Biochemist: The target is the bacterial tRNA (cytidine/uridine-2'-O-)-methyltransferase TrmJ.

Target sequence: MSQSNISIILVDTQLPENVGLSSRAMFNFGIEDLRIVSPKLKWPSEKAHAVAVDSHNIIKNAKVYKDLKEALSDIDYSVAFTARRRDMNKEIVSNEKLIDEINLKPKNQKIGIVFGGEASGLTNEHISLVSKCVSINTDDNFSSLNLSHAVTVFCYSFFRSLNKNTDISINNLDDEVNNGELLNFFSHLELELEERGFFEPIEKMDKMKQNIRNLFHRANLSGREVQTLRGIITALTKYEKTGKI

Starting minibinder: DDDDDDEEEKEELKERIEAQIAAIKEAAEALAGAIPEIAKVLGHLMNAALKKLAKDAEGLDEDLRKEVEELKKEFKEEFLKDLEELIEEDDQ

Structure prediction before any mutation:
Amino acid sequence: MSQSNISIILVDTQLPENVGLSSRAMFNFGIEDLRIVSPKLKWPSEKAHAVAVDSHNIIKNAKVYKDLKEALSDIDYSVAFTARRRDMNKEIVSNEKLIDEINLKPKNQKIGIVFGGEASGLTNEHISLVSKCVSINTDDNFSSLNLSHAVTVFCYSFFRSLNKNTDISINNLDDEVNNGELLNFFSHLELELEERGFFEPIEKMDKMKQNIRNLFHRANLSGREVQTLRGIITALTKYEKTGKI
Amino acid sequence: DDDDDDEEEKEELKERIEAQIAAIKEAAEALAGAIPEIAKVLGHLMNAALKKLAKDAEGLDEDLRKEVEELKKEFKEEFLKDLEELIEEDDQ
Repeated sequence: MSQSNISIILVDTQLPENVGLSSRAMFNFGIEDLRIVSPKLKWPSEKAHAVAVDSHNIIKNAKVYKDLKEALSDIDYSVAFTARRRDMNKEIVSNEKLIDEINLKPKNQKIGIVFGGEASGLTNEHISLVSKCVSINTDDNFSSLNLSHAVTVFCYSFFRSLNKNTDISINNLDDEVNNGELLNFFSHLELELEERGFFEPIEKMDKMKQNIRNLFHRANLSGREVQTLRGIITALTKYEKTGKI
Repeated sequence: DDDDDDEEEKEELKERIEAQIAAIKEAAEALAGAIPEIAKVLGHLMNAALKKLAKDAEGLDEDLRKEVEELKKEFKEEFLKDLEELIEEDDQ
């Protein structure tokens, strides 16, 4: 039995064995949607396919994306697994708390679980594109997990929770903003702010954009609220775009 | 020679300025209940719009110029002062 609303998203992965092993964990626990972003390995990969064994259809059906923004375009809620503390204003939760949050979400909501590559992990730009971060507690002396093991921990924890998930779904589904709608709003807002000199000096621009995105993620905006904000931006900028000086 | 064309252009500009004033007032009302940090970010777009209107209203219609200046004063008292302070602190 598959969970069609969960996507495992691997960014900058270097080792085909880890992709194959990740697909096996997904298969064992009923998750089928694998997304590969900017892989550092040759794709398609015979080695990943061979390691996948019975999960070979997950590898066969996996989509490759050039960047994380594209991979999140149809995702409603996304999180990034990271071992690092960061100087960003981004919420970090435990794997257990993440699972509880997922189980309260509507069953048709698309959820993206993002993991970084073996060498470098996720950048602050990647983190700025997701809703929150997740950490896996490990022994203090052994803080690093192999990519496929991190995927397995999530997949097992989620699968285990389904046997205890009983009864209550809280339903405010029709008006929740998805990640793609929010990222499109960011593009609109950031363009208009940039044209009006908001992002100066240019050395600070990336950090300022990241801070604004994190602010709007924390606000938990509805889809209707996002559309209202886009209408406000359009109304405030219309005069200059149609006028002559 | 071109007096009719000039008056039509002035009237069109007045109508556009009036429409933008209305849009700014609606945006300010919508943002009054918003999270302060969100209102401050969008306040930059409002500030840019107000500066442009003030420039374009100069010498056009005295009542319209006064309306734009009153709106700038209201916005500055409610939004712009805090916004400038927040931005300057981040530069340090």

Every structure here, and every gain, loss or tie, is computed rather than measured.

The first mutant is V41I, where binder Val41 touches target Leu189 and Ile212. Is it a predicted gain or loss for binding?

Structural biologist: Seemingly neither, so valine stays. Isoleucine keeps both contacts and adds target Leu193, suggesting room for an extra methyl group but little reward.

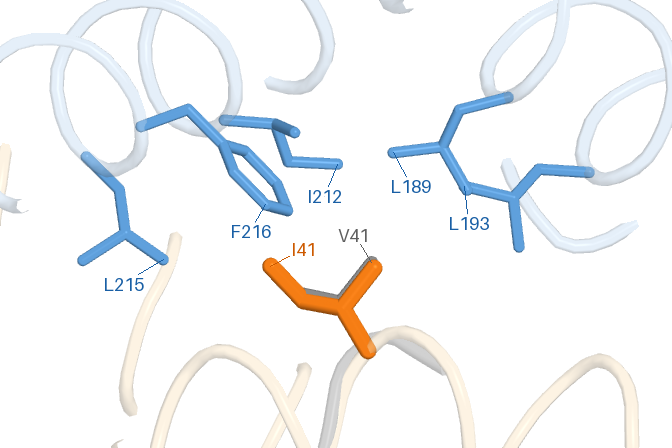
V41I, with the old side chain gray, the new one orange, and target residues including Leu189, Leu193 and Ile212 blue. Throughout, dashed lines are the polar contacts of just the one model drawn; the text follows the consensus of the predictions, so the two can differ.

Biochemist: Binder Arg16 hydrogen-bonds to the backbone of target Tyr239, Ile17 rests against that tyrosine, and Asp91 forms a salt bridge with target Lys204. Should R16E/I17K/D91Y be considered a downgrade?

Structural biologist: Yes, a large predicted downgrade, with no reliable placement of the binder. Without new contacts to inspect, I can't apportion blame.

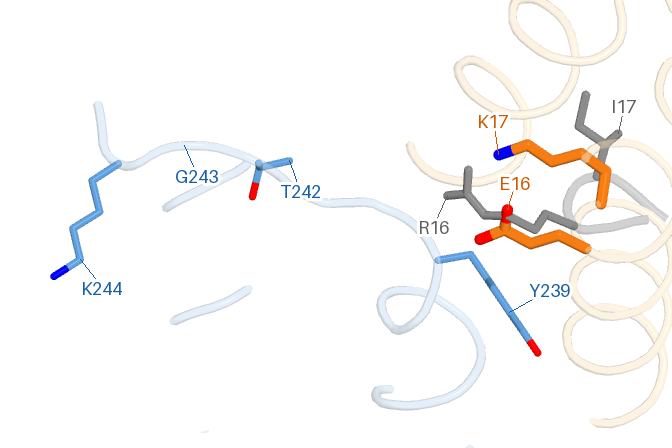
R16E and I17K near target Tyr239, Thr242 and Gly243.

Biochemist: Binder Arg16 also lies against target Gly243. Is R16E alone harmful or helpful?

Structural biologist: Harmful, the prediction says. Glutamate still touches target Tyr239, but both it and binder Gln20 lack the earlier hydrogen bonds to that residue's backbone. Those bonds probably help anchor the binder's first helix.

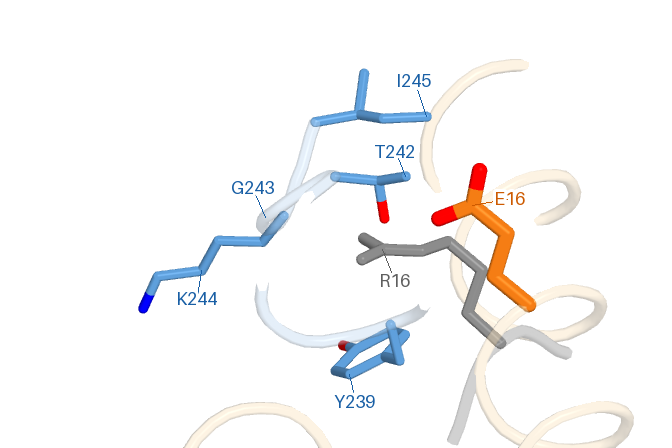
R16E near target Tyr239, Gly243 and Lys244.

Biochemist: Binder Leu13 and Leu53 contact target Tyr239, while Ile38 meets target Leu215 and Phe216. Evaluate L13F/I38R/L53F: better, worse or equivalent?

Structural biologist: Predicted to be far worse, with no convincing bound arrangement. Arginine's charge on a hydrophobic patch is a plausible cause, though the bulkier phenylalanines could contribute.

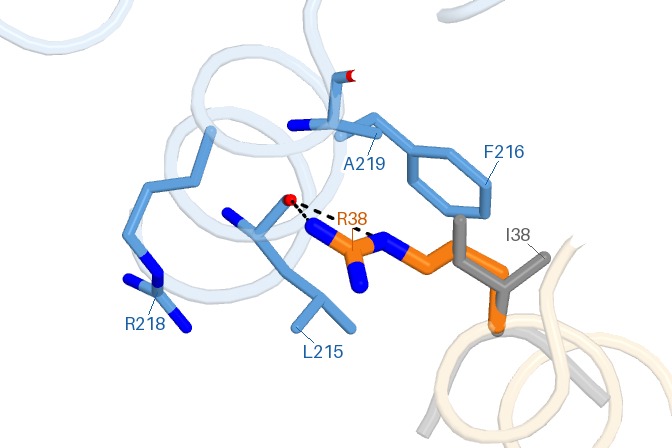
I38R near target Leu215 and Phe216.

Biochemist: Binder Leu13 and Arg16 both meet target Tyr239, and Ala48 touches target Arg196. Is L13E/R16I/A48V expected to be a poorer binder?

Structural biologist: Yes, much poorer in the model. Binder Glu13 has no stable contact, Ile16 touches target Tyr239 without hydrogen-bonding, and Val48 adds target Glu240. Binder Ile17 also leaves the tyrosine and Gln20 loses its bond there, so disruption at that site may be responsible.

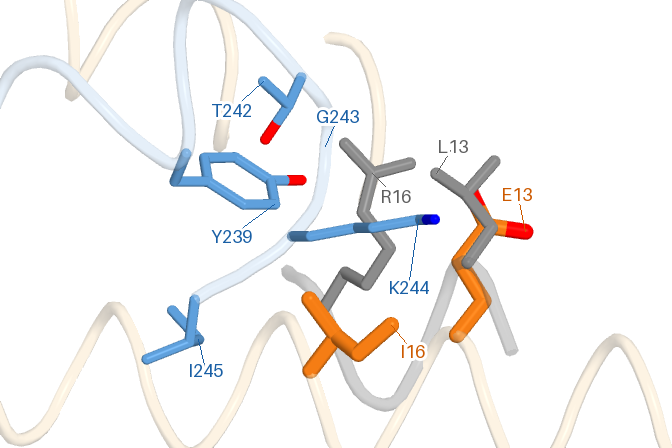
R16I and L13E near target Tyr239 and Ile245.

Biochemist: Binder Asp90 only grazes target Lys204. How do you rate D90L?

Structural biologist: Most likely beneficial, by the prediction, and it becomes the current lead. Leucine nestles against target Phe198, Asn211 and Ile212, with a backbone hydrogen bond to that asparagine. It apparently trades an underused charge on the fourth helix for hydrophobic packing.

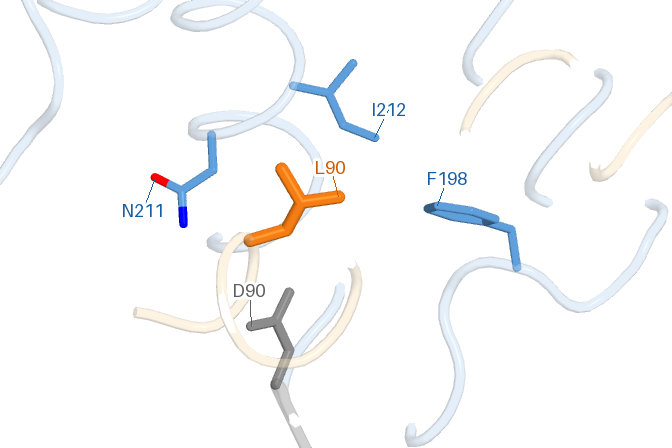
D90L, with the old binder laid onto the new pose, near target Phe198, Asn211 and Ile212.

Biochemist: Binder Pro36 has no stable target contact, while Asp91 pairs with target Lys204 and bonds through its backbone to target Lys207. Is P36K/D91R a gain or a loss?

Structural biologist: A computed loss. Binder Lys36 finds no partner. Arg91 gives up those bonds for one to the backbone of target Glu200, touching target Pro201, Lys204 and Met208. Binder Gln92 loses its backbone bond too. Either replacement could be responsible.

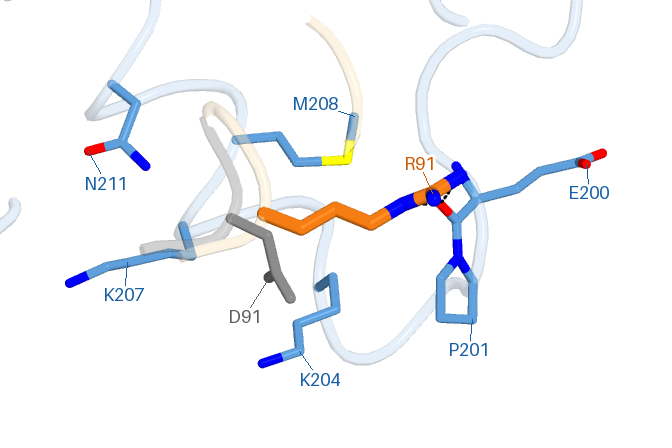
D91R near target Glu200, Lys204 and Lys207.

Biochemist: Binder Ala19 makes no lasting contact, and Ile87 touches target Met208. Is A19K/I87K a downgrade from the current lead?

Structural biologist: No, a predicted upgrade, and both replacements carry forward. Binder Lys87 lies along target Phe198 and Met208 and hydrogen-bonds to the phenylalanine's backbone. Binder Lys19 remains unengaged, so the new bond is a tempting explanation, but neither replacement is tested alone.

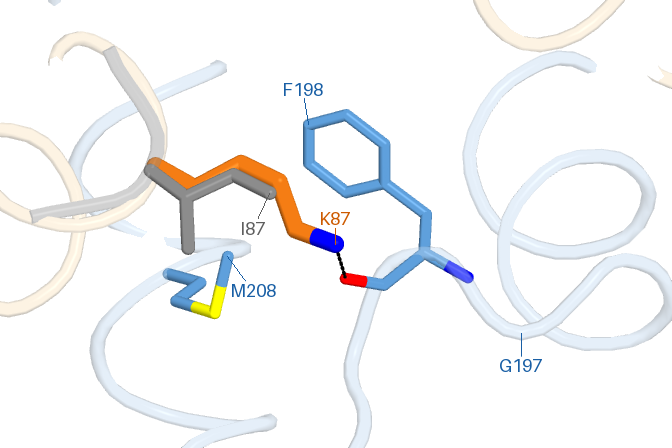
I87K near target Gly197, Phe198 and Met208.

Biochemist: Binder Leu45, in the second helix, sits among target Glu192, Leu193, Ile233 and Leu236. Is L45F harmful or helpful?

Structural biologist: Very harmful, as modelled. The ring additionally reaches target Leu189, Arg196 and Thr237, but binder Gln20, Val41 and His44 each lose an interaction. It probably crowds a site that leucine already fills.

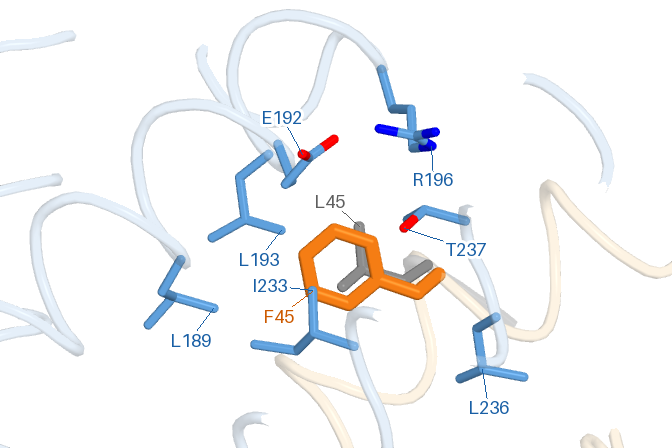
L45F among target Leu189, Leu193, Ile233 and Leu236.

Biochemist: Binder Glu89 just brushes target Asn211. Is E89P better, worse or equivalent?

Structural biologist: Predicted to be worse. Proline makes no steady contact, and binder His44 loses its packing against target Arg196. With so little direct contact at stake, I suspect proline disturbs the fourth helix.

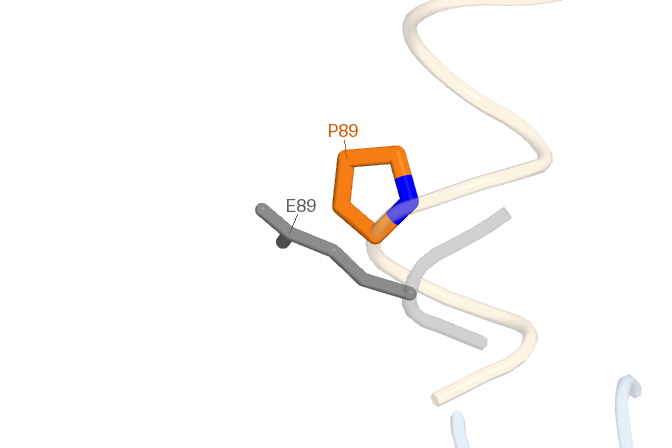
E89P, with no target residue close enough to draw.

Biochemist: Binder Leu83 leans on target Phe198. Is L83M expected to bind more poorly than the current lead?

Structural biologist: Yes, that is the prediction. Methionine loses the contact, although binder Leu42 gains one with target Leu229. Branched leucine may sit against the ring better than a flexible chain does.

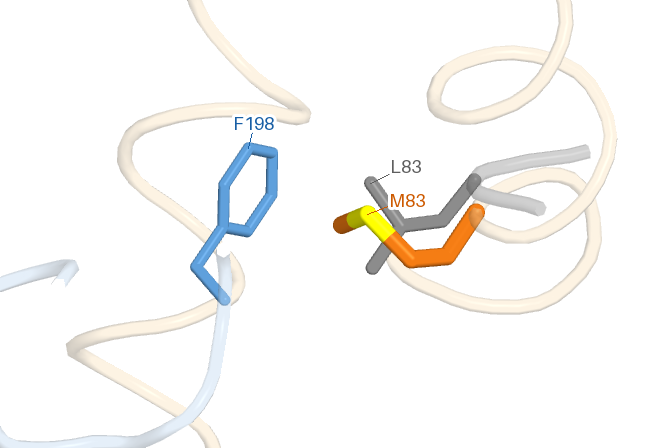
L83M near target Phe198.

Biochemist: Binder Glu37 contacts target Leu215, while Ala49 and Glu89 skim target Leu236 and Asn211, respectively. How do you rate E37L/A49E/E89A?

Structural biologist: Most likely very harmful, with no dependable complex predicted. A glutamate beside target Leu236 might be costly to bury, but nothing isolates that effect.

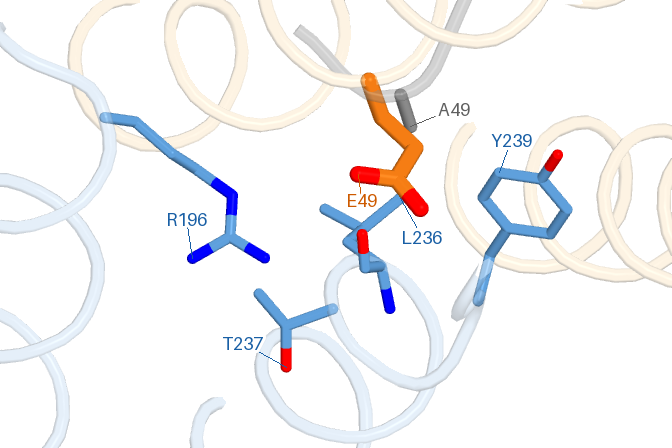
A49E near target Arg196, Leu236 and Tyr239.

Biochemist: Binder Leu31 rests on target Ile232. Is L31S a gain or a loss?

Structural biologist: A large predicted loss. Serine drops that contact, and binder Arg16 loses its bond to the backbone of target Tyr239. Leucine's hydrophobic bulk may help seat the whole first helix.

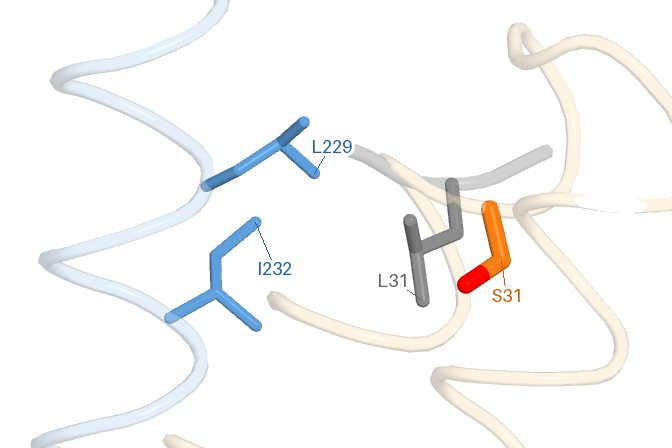
L31S near target Leu229 and Ile232.

Biochemist: Binder His44 touches target Leu193, Arg196 and Phe198, hydrogen-bonding to the arginine's backbone. Should H44F count as a downgrade?

Structural biologist: No, essentially a lateral move in the prediction, so histidine stays. Phenylalanine keeps only the packing with target Arg196 and Phe198. Perhaps its greater hydrophobicity offsets the missing bond.

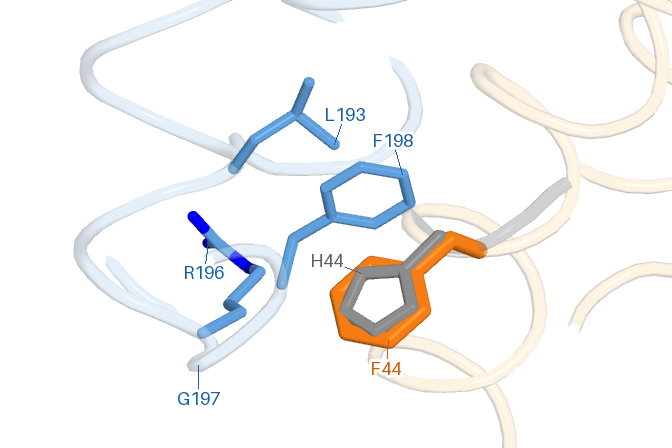
H44F near target Leu193, Arg196 and Phe198.

Biochemist: Binder Ile38 meets target Leu215 and Phe216, Val41 meets target Leu189 and Leu193, and Asp91 pairs with target Lys204. Is I38L/V41I/D91E harmful or helpful?

Structural biologist: Neither, as computed, and the current lead stands. Binder Leu38 keeps its partners, Ile41 adds target Ile212, and Glu91 loses the salt bridge but reaches target Met208. These conservative replacements seem tolerated together.

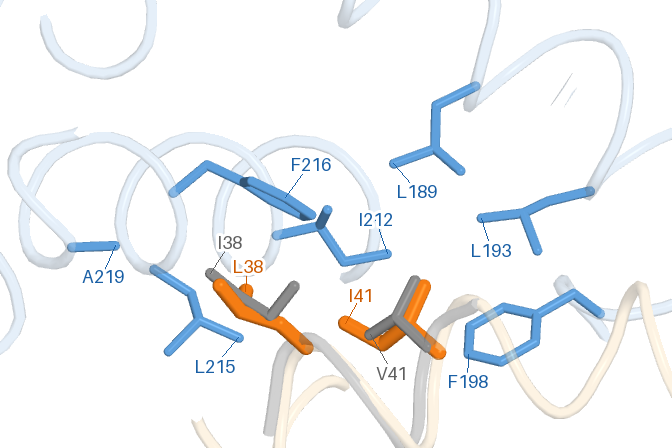
V41I and I38L near target Leu189, Ile212, Leu215 and Phe216.

Biochemist: Binder Asp56 hydrogen-bonds to target Tyr239, Glu89 grazes target Asn211, and Gln92 bonds through its backbone to target Lys207. Evaluate D56A/E89D/Q92N: better, worse or equivalent?

Structural biologist: Far worse, by prediction. Binder Asp89 and Asn92 preserve the old contacts, but Ala56 merely brushes target Ile245, and binder Arg16 and Ile17 stop packing against the tyrosine. That suggests, without proving, that the aspartate organizes this site.

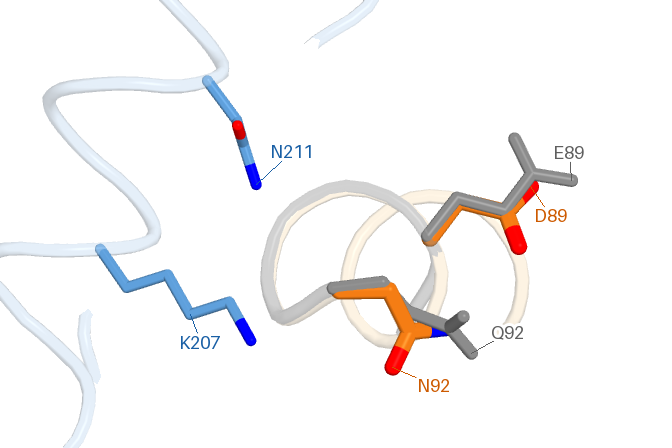
Q92N and E89D near target Lys207 and Asn211.

Biochemist: Binder Lys52 lies against target Tyr239, and Gln92 has that backbone bond to target Lys207. Is K52Y/Q92W predicted to be a poorer binder?

Structural biologist: Yes, poorer in the model. Binder Tyr52 keeps its contact and hydrogen-bonds to target Glu240, while Trp92 trades its backbone bond for packing with target Met208, Asn211 and Ile212. The contacts don't readily explain the decline.

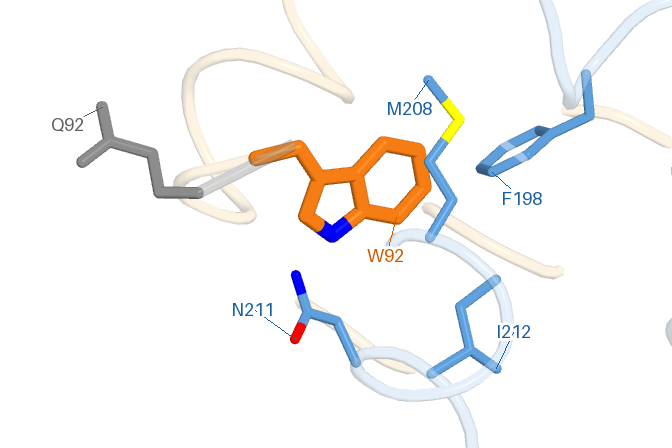
Q92W, with the old binder laid onto the new pose, near target Met208, Asn211 and Ile212.

Biochemist: Binder Ala34, in a loop, has no steady partner, Ala49 skims target Leu236, and Asp91 pairs with target Lys204. How do you rate A34F/A49T/D91R?

Structural biologist: Most likely beneficial, as computed, and all three are kept. Binder Phe34 reaches target Leu221, Glu225, Thr228 and Leu229. Binder Thr49 and Arg91 hydrogen-bond to the backbones of target Leu236 and Glu200, respectively. The added packing and bonds plausibly outweigh the lost salt bridge, but credit can't be divided, and D91R also appears in an earlier losing pair.

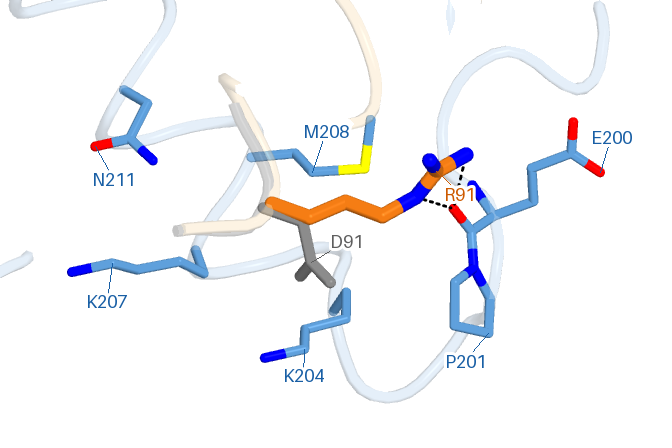
D91R near target Glu200, Pro201, Lys204 and Met208.

Biochemist: Which design comes out best overall?

Structural biologist: The one carrying A19K/A34F/A49T/I87K/D90L/D91R, predicted to be far better than the start, with a confidently modelled interface.

Its sequence is: DDDDDDEEEKEELKERIEKQIAAIKEAAEALAGFIPEIAKVLGHLMNATLKKLAKDAEGLDEDLRKEVEELKKEFKEEFLKDLEELKEELRQ

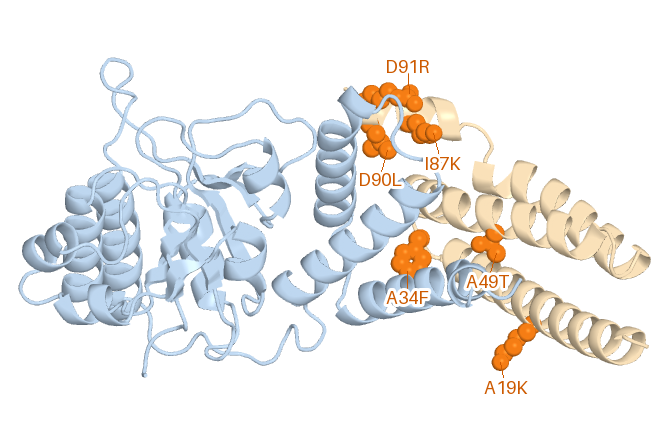
The final complex, with the target pale blue, the binder pale orange, and side chains that differ from the start as orange spheres.

Biochemist: What does this target want from a binder?

Structural biologist: The predictions favor a hydrophobic center of well-matched size: binder Leu31 against target Ile232, Leu45 among target Leu193, Ile233 and Leu236, and aliphatic side chains at binder positions 38 and 41. Position 44 accepts histidine or phenylalanine. Around target Tyr239, they favor hydrogen bonds from binder Arg16, Gln20 and Asp56, supported by packing from Ile17.

Near target Phe198, they favor leucines at binder positions 83 and 90, the latter being the only gain traced to a single replacement. An aromatic ring at binder position 34, and Thr49, Lys87 and Arg91 bonding to the target's backbone, have support only in combinations.

They argue against a ring at binder position 45, a small polar residue at 31, proline in the fourth helix, disturbing the bonds around target Tyr239 and, less certainly, charges at binder positions 38 and 49. Extra contacts are no guarantee of a predicted gain, especially when they displace existing ones.